# A nanobody interface with an ArsR-type helix-turn-helix protein

The starting design is a 126-residue nanobody that sits against helices and loops of its target, an HTH arsR-type domain-containing protein from unclassified Thermoplasmatales (the sequence may be a single domain of it). All structures here are computer models, and the effects on binding are predicted from them, not measured.

Target sequence: MQTQDVLGELNDYAGIFKLLGDPTRLHIMAILNLKELCVCELVELLSLSQSNISQHLAKLRSYSLVRERKEAQWIYYSINWERTTLLKEIMGLIRLDKDEIDAIMSFSRKDKCKI

Starting nanobody: QVQLQESGGGLVMTGGSLRLSCAVSGRTSDIATVAWFRQAPGKEREFVSGMILQYDYPYSADSVKDRFTISRDKTKNTVYLQMNSLKPEDTAVYYCAALVPGSGLTNVDPDDFDYWGQGTQVTVSS

The predicted pose of the binder on its target:
Amino acid sequence: MQTQDVLGELNDYAGIFKLLGDPTRLHIMAILNLKELCVCELVELLSLSQSNISQHLAKLRSYSLVRERKEAQWIYYSINWERTTLLKEIMGLIRLDKDEIDAIMSFSRKDKCKI
Amino acid sequence: QVQLQESGGGLVMTGGSLRLSCAVSGRTSDIATVAWFRQAPGKEREFVSGMILQYDYPYSADSVKDRFTISRDKTKNTVYLQMNSLKPEDTAVYYCAALVPGSGLTNVDPDDFDYWGQGTQVTVSS
């Protein structure tokens, strides 16, 4: 392994930690750990504006921490688990409470994400 | 490597009950979800019930959620499917499957599950 490869890994990890060091982005990731969701579902779960949620998702996507999947007029977000094995470790430490898990599990895909 | 062993299948009359067991062994720390699927003759495998291990949280297909209950015994690394009020349309081979992180903890798509048992037959007679 070359010295440049080690420095590249350190910069990559530092970028991931910097992005996940935001409570809202970390919460978004913890929710997506359970289920693929659209922006409107995240808006409902987090009670933040759509522009706020979309901005956080854009930052996560710019570092390849989430993926988009288009289905008709909807865009679904999920964790990009292939980005780094670190994501499995971080998500395994976070606990959502039962009421939040129930809320996440209650969403129907077809009607909730119409704007 | 993870191994899954189902047991508890058999013949039961309509309205009866069965409890299926799935013993999970090997590198079990990598497993995020254990789920039951079933396959009736001439049909595709369909999701029945799953257990999100991180949260001890059960989830089930709408068609069975009021009759089937999934549970877990951590000390035995075993997941159970309690099937009550059985109907002839529940007749199928039941498979235990395990998911590693990579497609979401509440996955219901059999193509996304990483490890599979050999299956156990459940037959519900009238």

Numbering runs sequentially along each chain and follows no antibody scheme.

In the binder's CDR2, Tyr55 lies against target Leu34, Arg95, Leu96 and Ile101 and hydrogen-bonds to the backbone of target Ile94. Binder Gln54 bonds to the backbone of target Met91 and Ile94 and, through its own backbone, to target Arg95. Binder Tyr57 covers target Ile101 and Met105 and bonds to target Asp102, while binder Tyr59 leans on the same methionine.

In CDR3, Leu105 and Thr106 pair backbone to backbone with target Asn33 and Leu34. Target Lys88 rests against binder Pro101 and forms a salt bridge with Asp30 of CDR1. Each variant is compared with the current lead, initially this design.

## The CDR3 backbone pairing

The variant p.Gly102Trp/p.Thr106Met is a poorer predicted binder. In the current lead, binder Gly102 only grazes target Arg67 and Trp81, while binder Thr106 bonds to the backbone of target Leu34 and nestles against target Leu34 and Met105. Methionine has no hydroxyl, and tryptophan adds bulk where glycine allows a flexible turn. Either could disturb CDR3, but the variant cannot be placed reliably enough to tell.

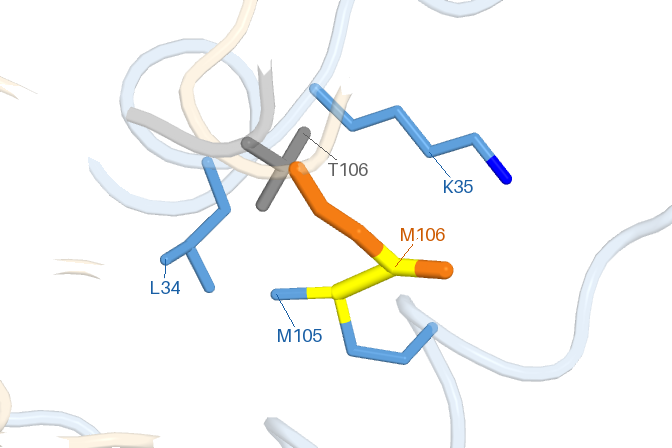
Binder p.Thr106Met, with the old side chain in gray, the new one in orange, and target Leu34, Lys35 and Met105 in blue. Here and below, any dashes link polar atoms that lie close in one sampled model; only those that persist from model to model count as bonds in the text.

## The CDR2 tyrosines

With p.Tyr55Leu/p.Gly104Ala, computed binding goes down. Of the tyrosine's partners, binder Leu55 keeps only target Ile101. Binder Gln54 also loses its bond to target Ile94, and binder Thr106 its packing against target Leu34. The new alanine, like the glycine, just brushes the target around Asn33 and Leu34. The missing ring and hydroxyl seem the likelier cause, although the two mutations are not separated.

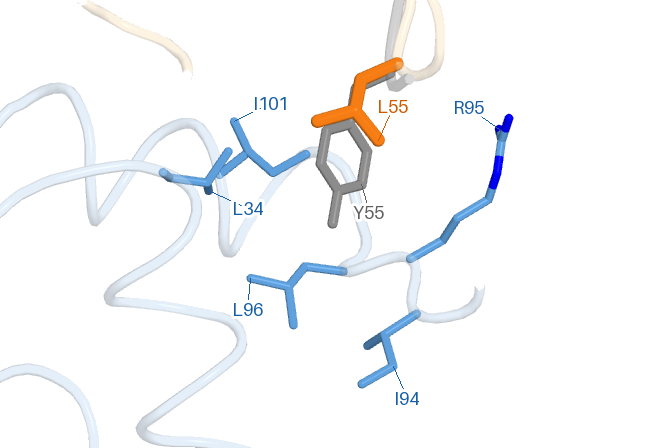
Binder p.Tyr55Leu beside target Leu34, Ile94, Arg95, Leu96 and Ile101.

Predicted affinity is much lower for p.Asp30Phe/p.Tyr55Leu. The same leucine now comes with a phenylalanine that cannot reproduce the salt bridge from binder Asp30 to target Lys88. Losing that charge may compound the loss of tyrosine packing, though the modelled pose is too uncertain to show new contacts.

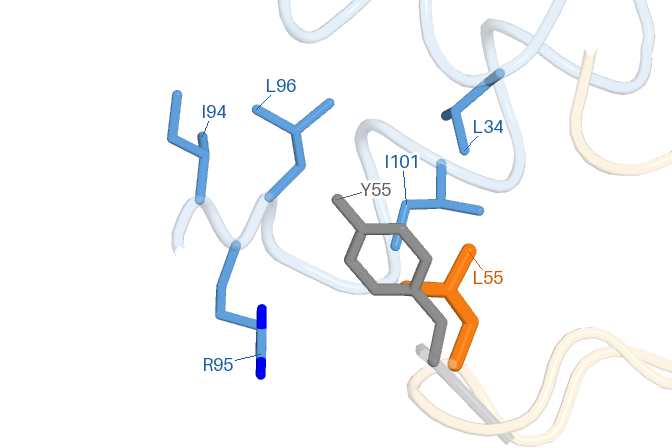
The binder's p.Tyr55Leu mutation among target Leu34, Arg95, Leu96 and Ile101.

The pair p.Tyr55Trp/p.Thr106Asn is expected to reduce affinity sharply. Tryptophan keeps binder position 55 aromatic, but it is larger and lacks the hydroxyl that reaches target Ile94. Asparagine stays polar but gives up threonine's methyl group near target Leu34 and Met105. No dependable pose emerges, so a mismatch of shape is only an inference.

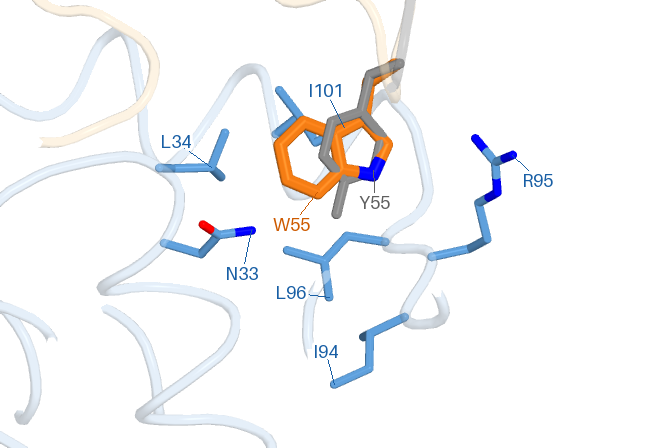
Binder p.Tyr55Trp with target Asn33, Leu34, Ile94, Arg95, Leu96 and Ile101.

A design carrying p.Tyr55Asp/p.Gly102Ser is expected to be a far weaker binder. Aspartate offers a short, charged group to the largely nonpolar patch of target Leu34, Leu96 and Ile101, and nearby target Arg95 apparently does not compensate. Serine replaces a binder glycine that makes little contact. Where either new side chain settles is unresolved.

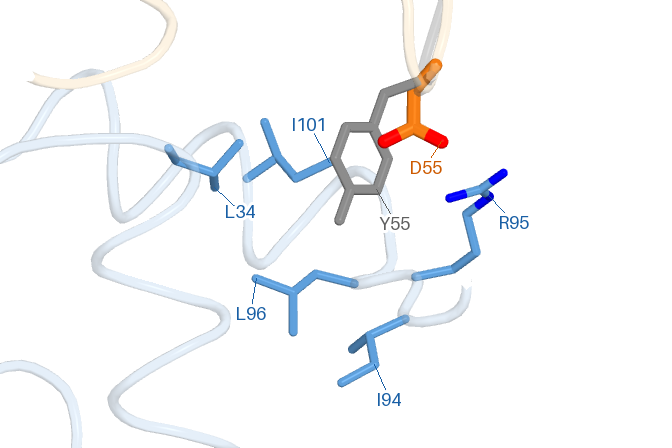
Target Leu34, Ile94, Arg95, Leu96 and Ile101 around binder p.Tyr55Asp.

For p.Tyr57Lys/p.Gly102Thr, predicted affinity is lower. Lysine could in principle pair with target Asp102, but it lacks the flat ring that binder Tyr57 lays over target Ile101 and Met105. Threonine may also restrict the CDR3 backbone. The model gives no trustworthy arrangement in which to check either idea.

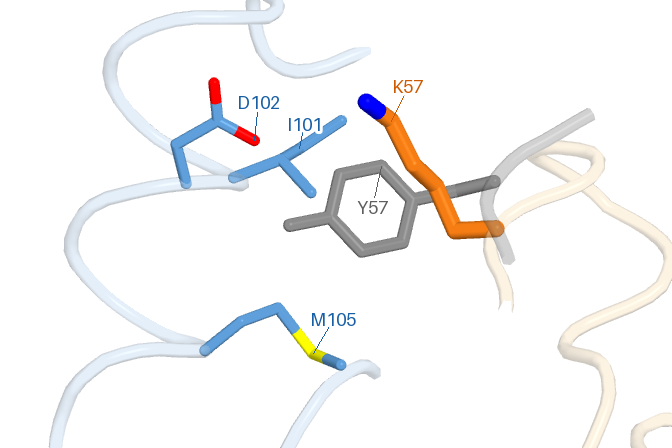
Binder p.Tyr57Lys next to target Ile101, Asp102 and Met105.

Computed binding goes down steeply with p.Tyr55Ile/p.Tyr59Ser. The binder gives up two rings at once, one from the patch around target Leu96 and one from target Met105. The smaller replacements probably cover less of this nonpolar surface, although their contacts cannot be assigned.

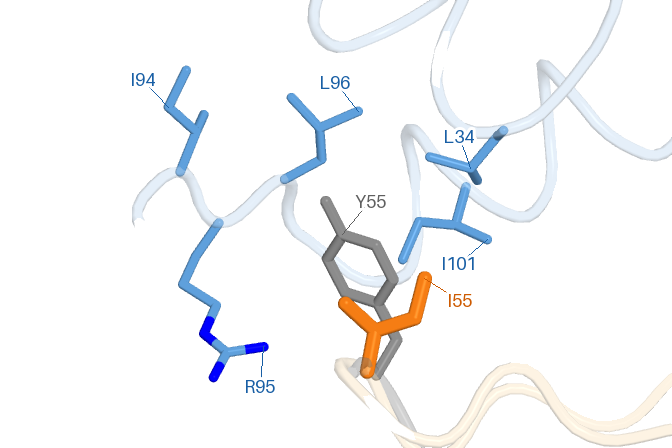
Binder p.Tyr55Ile, overlaid on the earlier design's pose, with target Leu34, Ile94, Arg95, Leu96 and Ile101.

## CDR3 and CDR2 around target Leu34 and Lys88

The mutations p.Gly104Tyr/p.Thr106Arg are expected to reduce affinity. Binder Gly104 skims target Asn33, Leu34 and Trp81, close to where binder Thr106 holds the target backbone. Two large side chains might crowd this close approach, but the variant's position on the target remains uncertain.

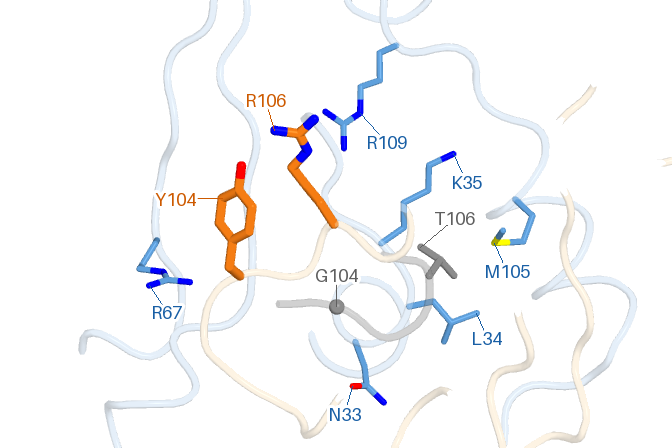
Binder p.Gly104Tyr/p.Thr106Arg, overlaid on the earlier design's pose, with target Asn33, Leu34, Lys35, Arg67, Met105 and Arg109.

The variant p.Tyr55Ile/p.Pro101Tyr is a much poorer predicted binder. Isoleucine's side chain cannot hydrogen-bond to target Ile94, and replacing binder Pro101 removes a rigid residue that rests on target Lys88. Lost CDR2 contacts and an altered CDR3 shape are both plausible, with no reliable pose to decide between them.

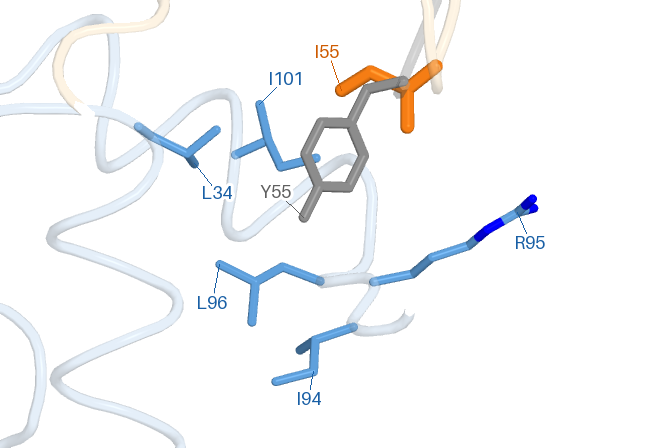
The binder's p.Tyr55Ile mutation beside target Leu34, Ile94, Leu96 and Ile101.

Predicted affinity is also far lower for p.Asp30Trp/p.Tyr55Ile. The binder loses both the charge that meets target Lys88 and the hydroxyl that meets target Ile94. The new contacts are unclear, but hydrophobic bulk alone seems a poor substitute for these specific interactions.

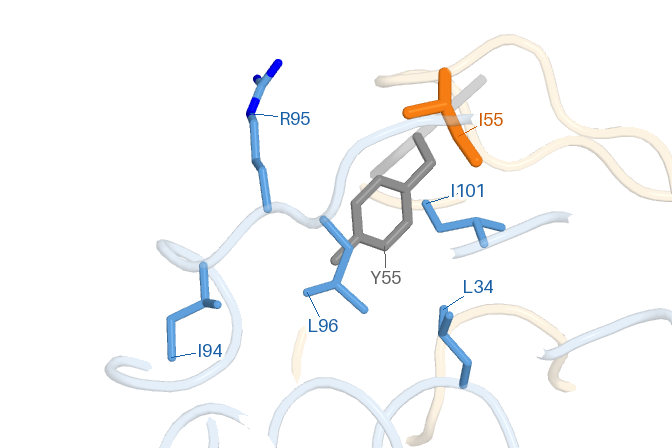
Target Leu34, Arg95, Leu96 and Ile101 around binder p.Tyr55Ile.

With p.Tyr55Ala/p.Pro101Asp, the nanobody is expected to be a much weaker binder. Alanine leaves only a methyl group where the ring spans target Leu34, Arg95, Leu96 and Ile101. Aspartate in place of the proline might attract target Lys88, but the model finds no convincing pose to support such a pairing.

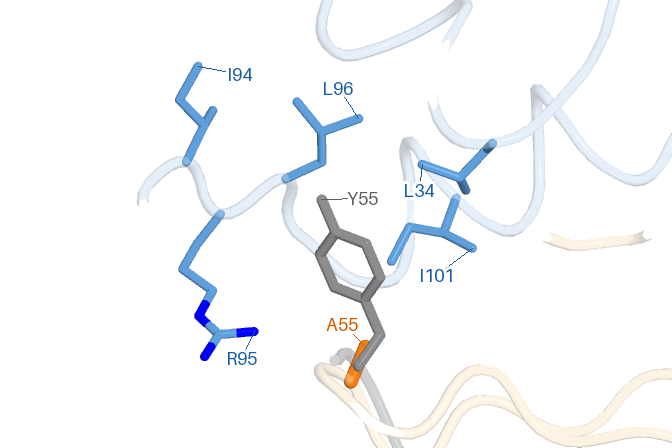
Binder p.Tyr55Ala, overlaid on the earlier design's pose, with target Leu34, Ile94, Arg95, Leu96 and Ile101.

Computed binding goes down for p.Tyr57Leu/p.Thr106Val. Binder Leu57 scarcely reaches target Ile101 and loses the contacts with target Asp102 and Met105. Binder Val106, shaped like threonine, preserves the backbone pairing with target Leu34 and the packing against target Leu34 and Met105, but not the side-chain hydrogen bond. Binder Tyr55 also loses its bond to target Ile94. The result suggests that the hydroxyls, the ring's reach, or both matter.

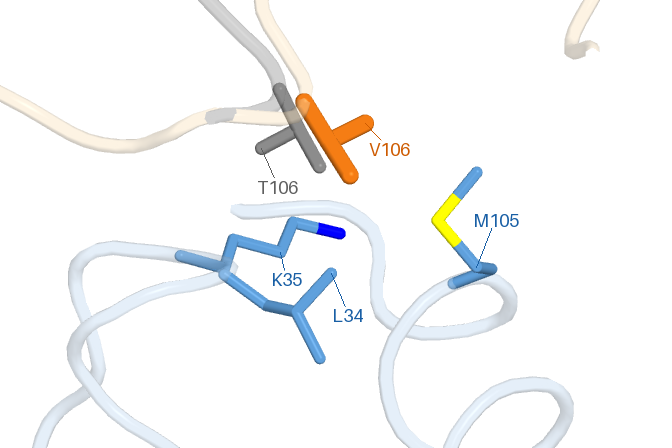
Binder p.Thr106Val beside target Leu34, Lys35 and Met105.

The combination p.Tyr55Val/p.Thr106Tyr is expected to reduce affinity greatly. Both original binder residues touch target Leu34 and bond to the target backbone. Valine is probably too short to replace the ring, and tyrosine may be too long to put its hydroxyl where threonine does. Neither can be located with confidence.

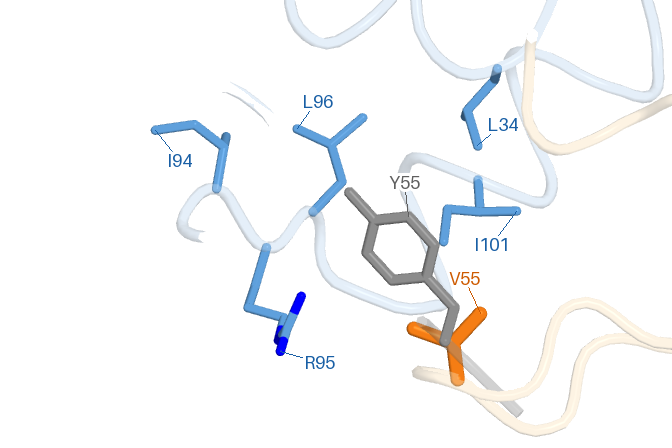
Binder p.Tyr55Val with target Leu34, Ile94, Arg95, Leu96 and Ile101.

## Binder position 104 and the target loop at Lys35

The pair p.Gly104Ile/p.Asp111Arg is expected to enhance affinity. Where glycine makes only glancing contact, binder Ile104 presses against target Leu34 and Lys35, whose long carbon chain suits a nonpolar partner. Binder Tyr59 loses its contact with target Met105, and binder Thr106 its backbone pairing with target Leu34. The added packing may outweigh these losses. Binder position 111 has no steady target contact before or after, though its charge reversal could still contribute. This variant replaces the starting design as the current lead, carrying both mutations forward.

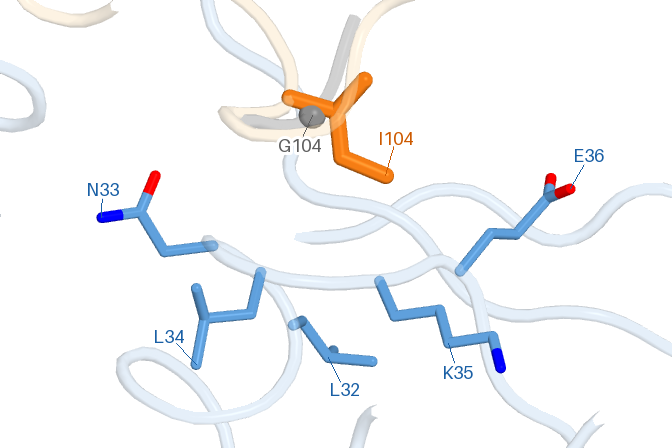
Binder p.Gly104Ile beside target Leu32, Asn33, Leu34, Lys35 and Glu36.

On that background, p.Ile52Thr/p.Ile104Ala gives a better predicted binder. Binder Ala104 keeps the packing against target Lys35 but not Leu34, and binder Thr106 regains its backbone pairing with target Leu34. The smaller side chain may let the two backbones close up again. Binder Ile52 only brushes target Leu34 and Thr52 makes no lasting target contact, so the contacts do not reveal that mutation's share. Both mutations are kept.

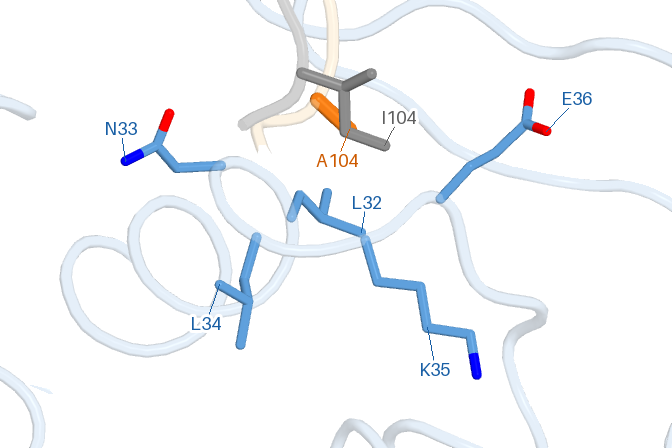
Binder p.Ile104Ala beside target Leu32, Asn33, Leu34, Lys35 and Glu36.

## The whole interface

The best design overall carries p.Ile52Thr/p.Gly104Ala/p.Asp111Arg relative to the start. Its predicted affinity is much higher than the starting design's, and its interface is modelled with moderate confidence.

Final nanobody: QVQLQESGGGLVMTGGSLRLSCAVSGRTSDIATVAWFRQAPGKEREFVSGMTLQYDYPYSADSVKDRFTISRDKTKNTVYLQMNSLKPEDTAVYYCAALVPGSALTNVDPRDFDYWGQGTQVTVSS

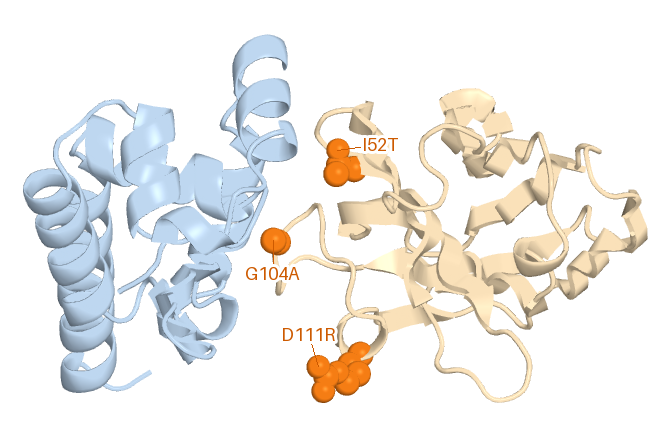
The final complex, with the target in pale blue, the binder in pale orange, and side chains that differ from the start as orange spheres.

In this model, binder Tyr55 bonds to the backbone of both Ile94 and Leu96 of the target, and binder Tyr59 again touches target Met105. Binder Pro101 still rests on target Lys88, but the salt bridge from binder Asp30 is no longer among the contacts.

The predictions favor a binder that covers the target's nonpolar side chains while hydrogen-bonding to its backbone. In CDR2, that means tyrosines at 55 and 57, each supplying a ring and a hydroxyl, supported by polar Gln54 and aromatic Tyr59. In CDR3, they favor keeping Gly102, with a small nonpolar residue at 104 facing target Lys35, and with Leu105 and Thr106 paired to target Asn33 and Leu34.

The change to avoid most is replacing binder Tyr55: every variant that does so is a poorer predicted binder, usually by a wide margin, whether the substitute is aliphatic, acidic or a larger aromatic. Variants that alter binder Tyr57 or Thr106 also fare worse in the predictions. Because all mutations come in pairs, these preferences are inferred from recurring patterns, and no single mutation's effect is isolated.